The target is a DUF3253 domain-containing protein from Aquiflexum gelatinilyticum.

Target sequence: MANFPDSENPNILTLAIMEMCRVRKGEEFRPEDVVKWLFPESWEYFVEDVHAAMDDLQKKGKIEVLENGEPVCSEGFANADLRIRSKS

Starting nanobody, numbered sequentially along the chain: QVQLVESGGGLVQPGRSLRLSCAASGYTISDSLVAWYRQAPGKQRELVASIFSSGTTDYADSVKGRFTISRDNGKNTVYLQMNSLKPEDTAVYYCNVREINYWGQGTQVTVSS

In silico complex, binder last:
Amino acid sequence: MANFPDSENPNILTLAIMEMCRVRKGEEFRPEDVVKWLFPESWEYFVEDVHAAMDDLQKKGKIEVLENGEPVCSEGFANADLRIRSKS
Amino acid sequence: QVQLVESGGGLVQPGRSLRLSCAASGYTISDSLVAWYRQAPGKQRELVASIFSSGTTDYADSVKGRFTISRDNGKNTVYLQMNSLKPEDTAVYYCNVREINYWGQGTQVTVSS
Repeated sequence: MANFPDSENPNILTLAIMEMCRVRKGEEFRPEDVVKWLFPESWEYFVEDVHAAMDDLQKKGKIEVLENGEPVCSEGFANADLRIRSKS
Repeated sequence: QVQLVESGGGLVQPGRSLRLSCAASGYTISDSLVAWYRQAPGKQRELVASIFSSGTTDYADSVKGRFTISRDNGKNTVYLQMNSLKPEDTAVYYCNVREINYWGQGTQVTVSS
């Protein structure tokens, strides 16, 4: 299980999600797109970590998380088809 | 046409320093995520250091405290200052501009006594 640093200092996945939000300017992207971008040869090992970063950002109100085009609460995520969008 | 040119690699003794440069042309990198990766023979390419559009930096644990990434927007260039080099730092170093997913050709760093 991957270890995240203390929330007082953002980790690289938190920073990368926010960077992709800036670049995509309202377009949705998958959490997997972030780790594929950063770690193209080993991204699969970071999938749980990027989902954790996504959950944290959603709880802090920094991003929206969508399932099948609809906003969802981060608690109880059960499937693999999640999208991230910047908050307007 | 976009080009990224890495330079500054070489053969050095352990404990010495090198400064790598990633000079961009055809694209302004001042607001881009730029990252340095390295690949040793027979190993996967690994992320070493990142400088985000905000100016925030991040480092792999193996280089934290020894390497510093920086950006000079006036020269459209990103640098990697590598201090206290170890044989384990031997690799080809690549820069990448994430917004366009563009890689340079790489520069060889060899740390050997």

Every structure and binding outcome here is a computed prediction, not a measurement.

The first candidate carries S32Q and L33M in the binder's CDR1, and the predicted call is essentially unchanged binding. Ser32 only grazes the target, and Gln32 makes no steady contact. Met33 keeps leucine's packing against target Glu19, but loses the contact with target Trp37 and the backbone hydrogen bond to Glu19. Binder Asp31 also loses its backbone hydrogen bond to target Arg22, so these contacts appear dispensable. The starting design remains the parent sequence.

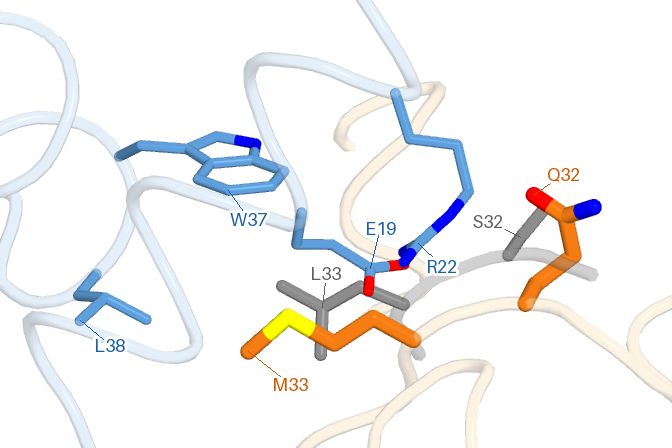
L33M and S32Q near target Glu19, Arg22, Trp37 and Leu38, with old side chains gray, new ones orange and target residues blue. Throughout, dashed lines are the polar contacts of just the one model drawn; the description keeps to bonds found in a majority of the models.

With F52M and S53Y in CDR2, the model estimates diminished binding. In the parent, Phe52 lies against the target's helical Ile12, Leu15, Ala16 and Glu19, while Ser53 hydrogen-bonds to target Glu19 and Arg22. The candidate has no reliable pose, and tyrosine may be too bulky for serine's polar site.

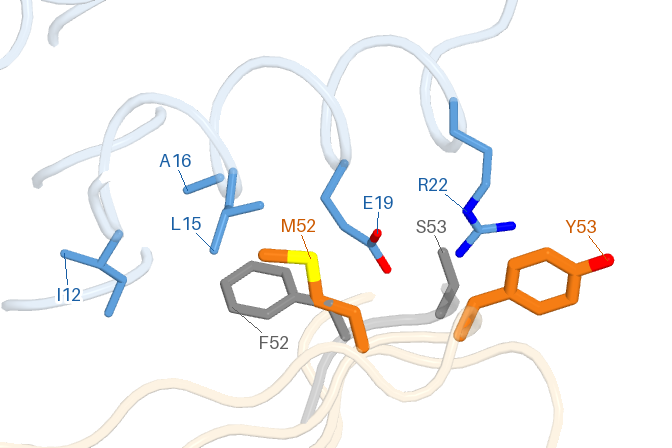
F52M and S53Y laid onto the parent's pose, near target Leu15, Glu19 and Arg22.

Relative to the parent sequence, D31G with S53Y seems to disfavor complex formation, and the model cannot place it confidently. Glycine could still make Asp31's backbone bond to target Arg22, though it may loosen CDR1. Suspicion falls on the recurring Tyr53, but that edit is never tested alone.

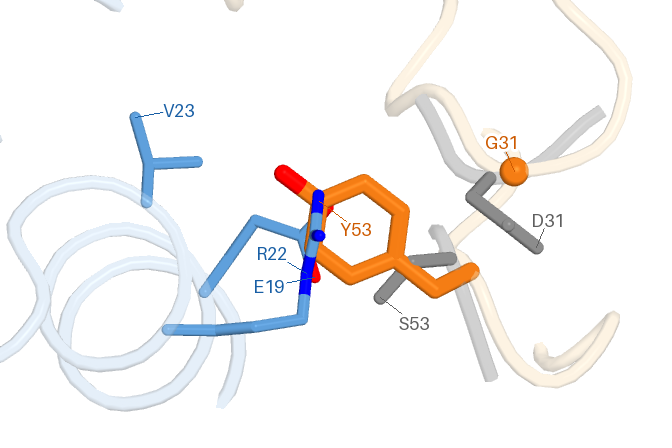
S53Y and D31G laid onto the parent's pose, near target Glu19, Arg22 and Val23.

L33G, S50D and S53A leave the nanobody a weaker predicted binder, with no dependable pose. Glycine removes the side chain that meets target Glu19 and Trp37, alanine removes Ser53's hydrogen-bonding hydroxyl, and Asp50 in CDR2 introduces charge near the target's hydrophobic Ile12. Any of these could contribute.

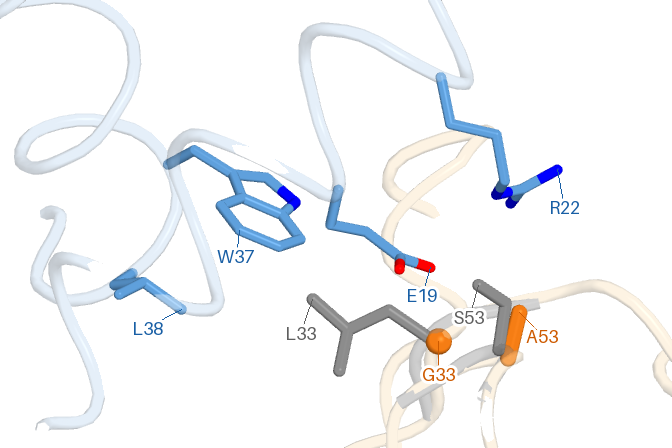
S53A and L33G laid onto the parent's pose, near target Glu19, Arg22 and Trp37.

For F52W with E99R, the predicted call is reduced binding. The parent's Glu99, in CDR3, forms a salt bridge with target Arg22 and touches target Val23. The new pose is uncertain, but arginine would turn that attraction into repulsion, and the larger Trp52 may crowd the helix.

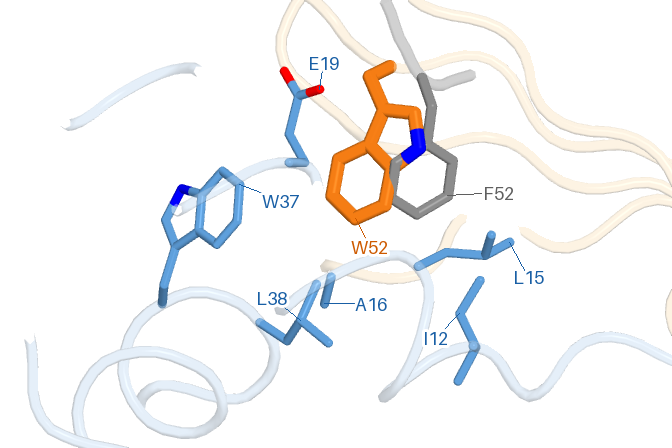
F52W near target Ile12, Leu15, Ala16 and Glu19.

The model estimates that F52L, D58G and R98Y diminish binding, and it settles on no pose. These edits alter the packing of binder Phe52 on the target helix, of CDR2's Asp58 on target Ile12, and of CDR3's Arg98 on target Trp37. Their effects cannot be separated.

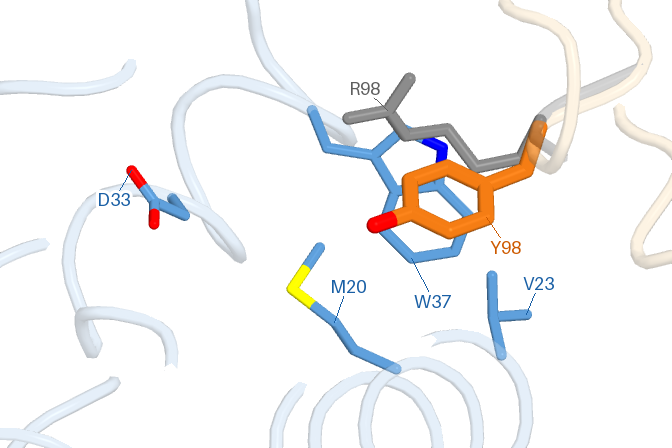
R98Y laid onto the parent's pose, near target Val23, Asp33 and Trp37.

In the model, L33F with E99D strongly favors complex formation, and this candidate becomes the parent sequence. Phe33 keeps leucine's packing on target Glu19 and Trp37 and also reaches target Leu38, suggesting that a flat ring fills this largely hydrophobic patch better. The shorter Asp99 retains the Arg22 salt bridge and Val23 contact, despite lying near the target's like-charged Glu19. The backbone bonds from binder positions 31 and 33 disappear, as does Phe52's contact with target Ala16. Credit belongs to the pair of edits.

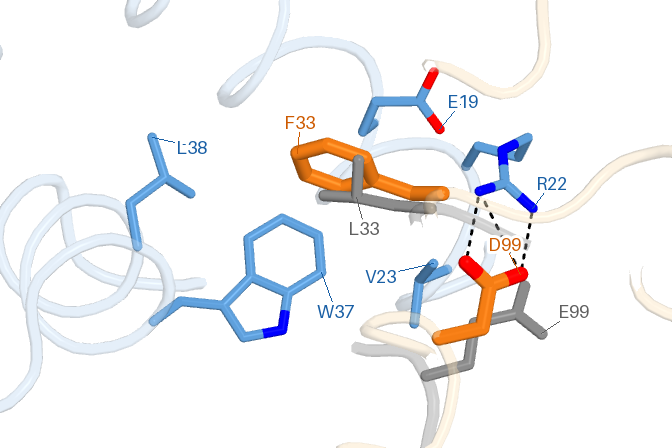
L33F and E99D near target Glu19, Arg22, Val23, Trp37 and Leu38.

F33P, D58L and R98P leave a much weaker predicted binder that cannot be placed reliably. In the parent, Arg98 hydrogen-bonds to target Trp37 as well as packing against it. Proline lacks a backbone NH and could distort either loop, besides removing Phe33's ring. The effect of Leu58 near target Ile12 is unclear.

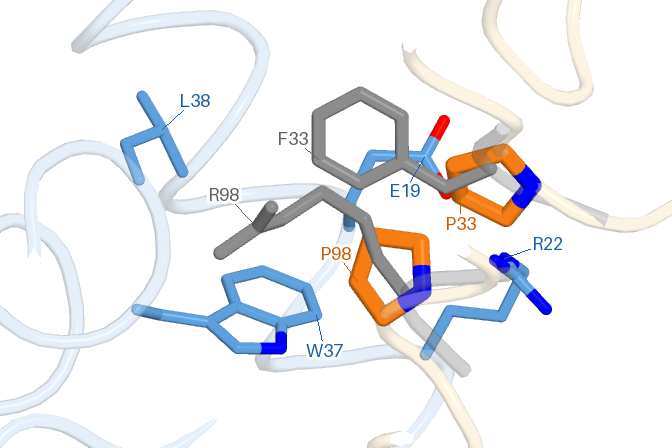
F33P and R98P laid onto the parent's pose, near target Glu19, Trp37 and Leu38.

For F33V with D99T, the predicted call is sharply reduced binding, with an uncertain pose. Valine probably cannot span target Glu19, Trp37 and Leu38 as phenylalanine does, and neutral threonine cannot form a salt bridge with target Arg22.

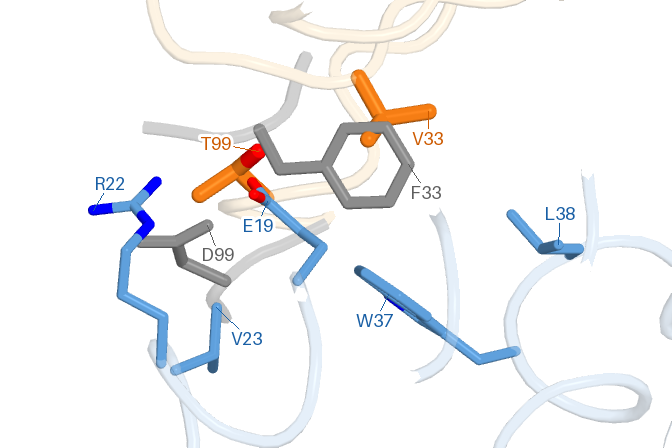
F33V and D99T near target Glu19, Arg22, Trp37 and Leu38.

The model estimates that F52L and D99S greatly diminish binding, and no convincing pose emerges. Phe33 is intact here, so its ring is not sufficient. Losing the charge opposite target Arg22 is a plausible cause, although leucine also changes the surface offered to target Ile12, Leu15 and Glu19.

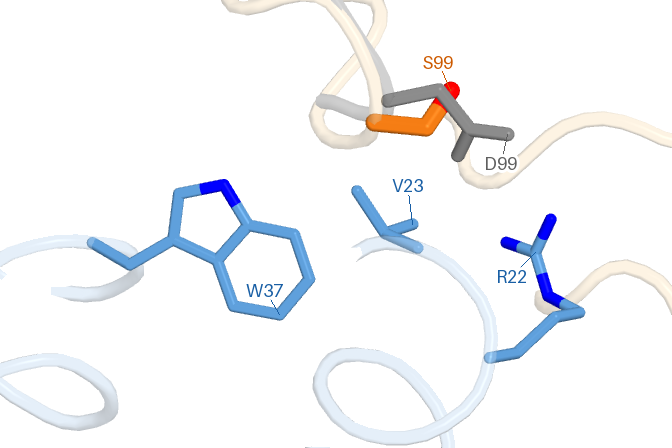
D99S laid onto the parent's pose, near target Arg22, Val23 and Trp37.

Relative to the parent sequence, S32H, F52S and S53A seem to strongly disfavor complex formation, leaving the pose unresolved. Histidine replaces a serine that only brushes target Arg22. The CDR2 edits probably matter more, since they remove both hydrophobic cover for target Leu15 and the hydroxyl facing Glu19 and Arg22.

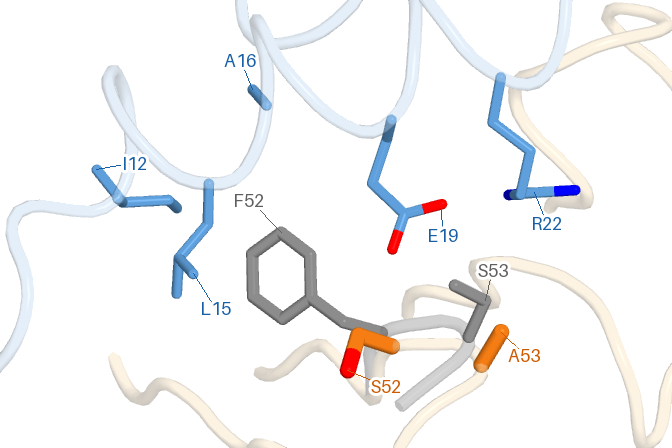
F52S and S53A laid onto the parent's pose, near target Leu15, Glu19 and Arg22.

D31Y and R98K leave the nanobody a stronger predicted binder, and both are carried forward. Tyr31, like the aspartate before it, only skims target Arg22. Lys98 preserves arginine's positive charge, along with its packing and backbone-mediated hydrogen bonds with target Trp37. The contacts do not explain the gain.

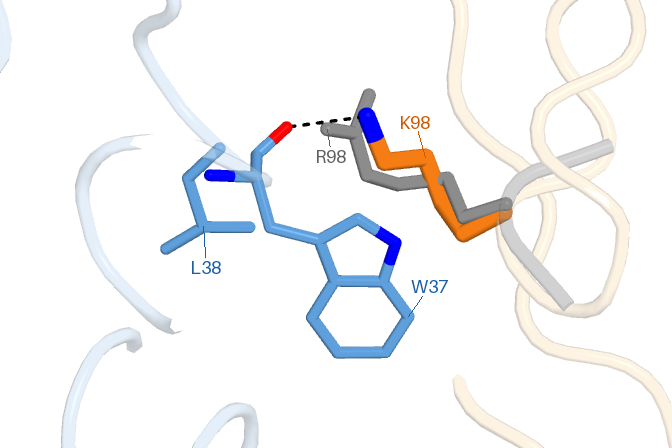
R98K near target Trp37 and Leu38.

For F52V, D58S and Y59W, all in CDR2, the predicted call is enhanced binding, giving a new parent sequence. Val52 keeps the contacts with target Leu15 and Glu19, so a ring is not required here. Ser58 still touches target Ile12 and adds hydrogen bonds to target Asn9 and the backbone of Pro10. Whereas Tyr59 has no steady contact, Trp59 rests against target Glu8 and Asn9 and bonds to Asn9 through its backbone. Binder Thr56 now meets target Pro10, and Phe33 extends to target Ile12 and Ala16. Together, the smaller residues may let the binder settle closer, while losing Asp58 may ease its approach to the acidic Glu8.

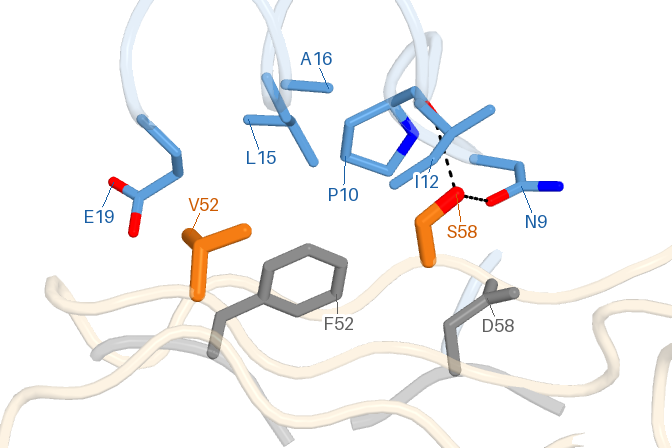
F52V and D58S near target Asn9, Pro10, Ile12, Leu15 and Glu19.

With F33R, T57V and K98Y, the model estimates greatly diminished binding and a different pose. Arg33 leaves the hydrophobic patch for target Glu44 and Val47 and a salt bridge with Glu48. Tyr98 trades Trp37 for a surface that includes target Glu32, Trp43 and His51. In CDR2, Val57 loses threonine's faint contact with target Pro10. The new contacts apparently do not compensate for the original site.

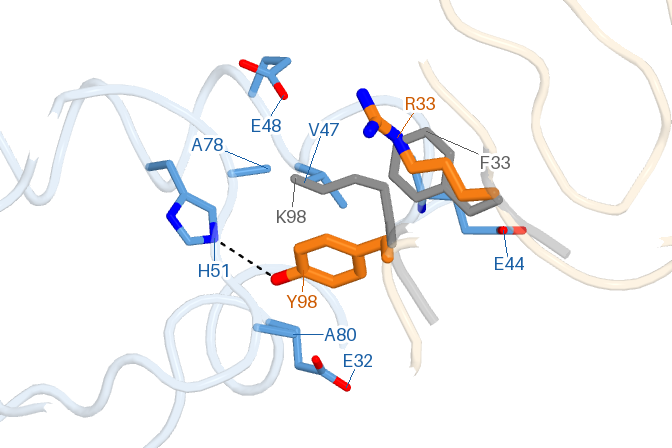
K98Y and F33R with the parent laid onto the new pose, near target Glu32, Glu44, Val47, Glu48 and His51.

F33L with D99E, which restores both starting residues, seems in the model to strongly disfavor complex formation. Leu33 keeps target Ala16, Glu19 and Trp37 but loses Ile12 and Leu38. Glu99 still touches target Val23 but misses the Arg22 salt bridge, although glutamate forms it in the starting design. Binder Tyr31 gains a backbone bond to Arg22, evidently too little to offset these losses.

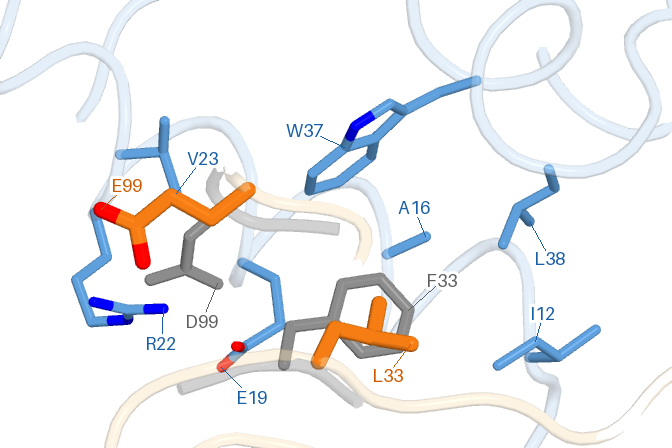
F33L and D99E near target Ile12, Arg22, Trp37 and Leu38.

F33Y, S50T and D99Q leave a far weaker predicted binder with no trustworthy pose. Tyrosine may push a hydroxyl into phenylalanine's hydrophobic site, threonine adds bulk near target Ile12, and glutamine removes the charge that pairs with target Arg22.

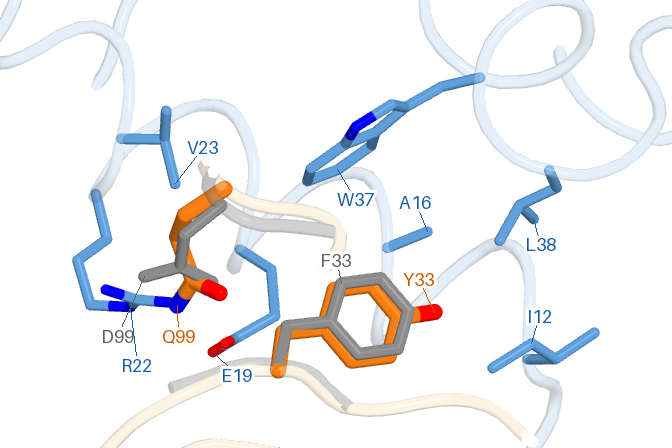
F33Y and D99Q laid onto the parent's pose, near target Ile12, Arg22, Trp37 and Leu38.

For F33Y with D99E, the predicted call is sharply reduced binding, again without a reliable pose. An aromatic ring at 33 and a negative charge at 99 are both retained, which suggests that exact shape matters. The added hydroxyl, the longer acid or both may fit poorly.

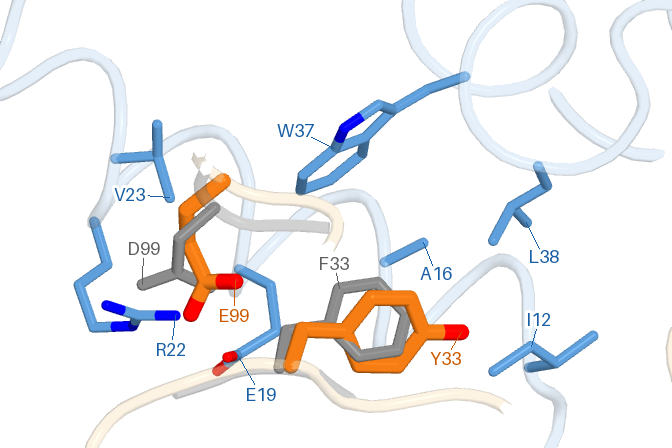
F33Y and D99E laid onto the parent's pose, near target Glu19, Arg22, Trp37 and Leu38.

The best design carries D31Y, L33F, F52V, D58S, Y59W, R98K and E99D. It has a confidently modeled interface and is predicted to bind far better than the starting nanobody.

Its sequence is: QVQLVESGGGLVQPGRSLRLSCAASGYTISYSFVAWYRQAPGKQRELVASIVSSGTTSWADSVKGRFTISRDNGKNTVYLQMNSLKPEDTAVYYCNVKDINYWGQGTQVTVSS

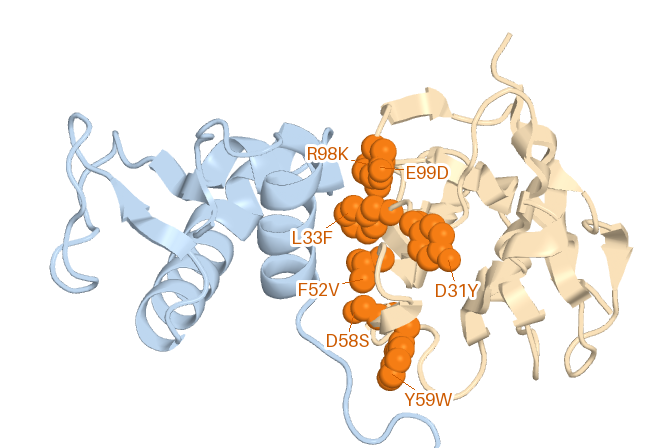
The whole final complex, with the target pale blue, the binder pale orange and side chains that differ from the start as orange spheres.

Against this target, the predictions favor phenylalanine at binder position 33, covering target Ile12, Ala16, Glu19, Trp37 and Leu38, together with aspartate at 99, paired with target Arg22. They favor serine at 53 for hydrogen bonds to target Glu19 and Arg22, and lysine at 98 against target Trp37. In CDR2, a compact valine at 52 covers target Leu15, while serine at 58 and tryptophan at 59 engage the target's Glu8 to Pro10 loop. The unedited framework residues Tyr37, Gln44, Arg45 and Leu47 complete the interface at target Leu38, Phe39 and Glu41.

The predictions argue against very small, charged or hydroxyl-bearing side chains at 33, neutral or positive ones at 99, replacing Ser53, and proline or tyrosine at 98. Because every candidate combines edits, these preferences are best supported in the combinations shown.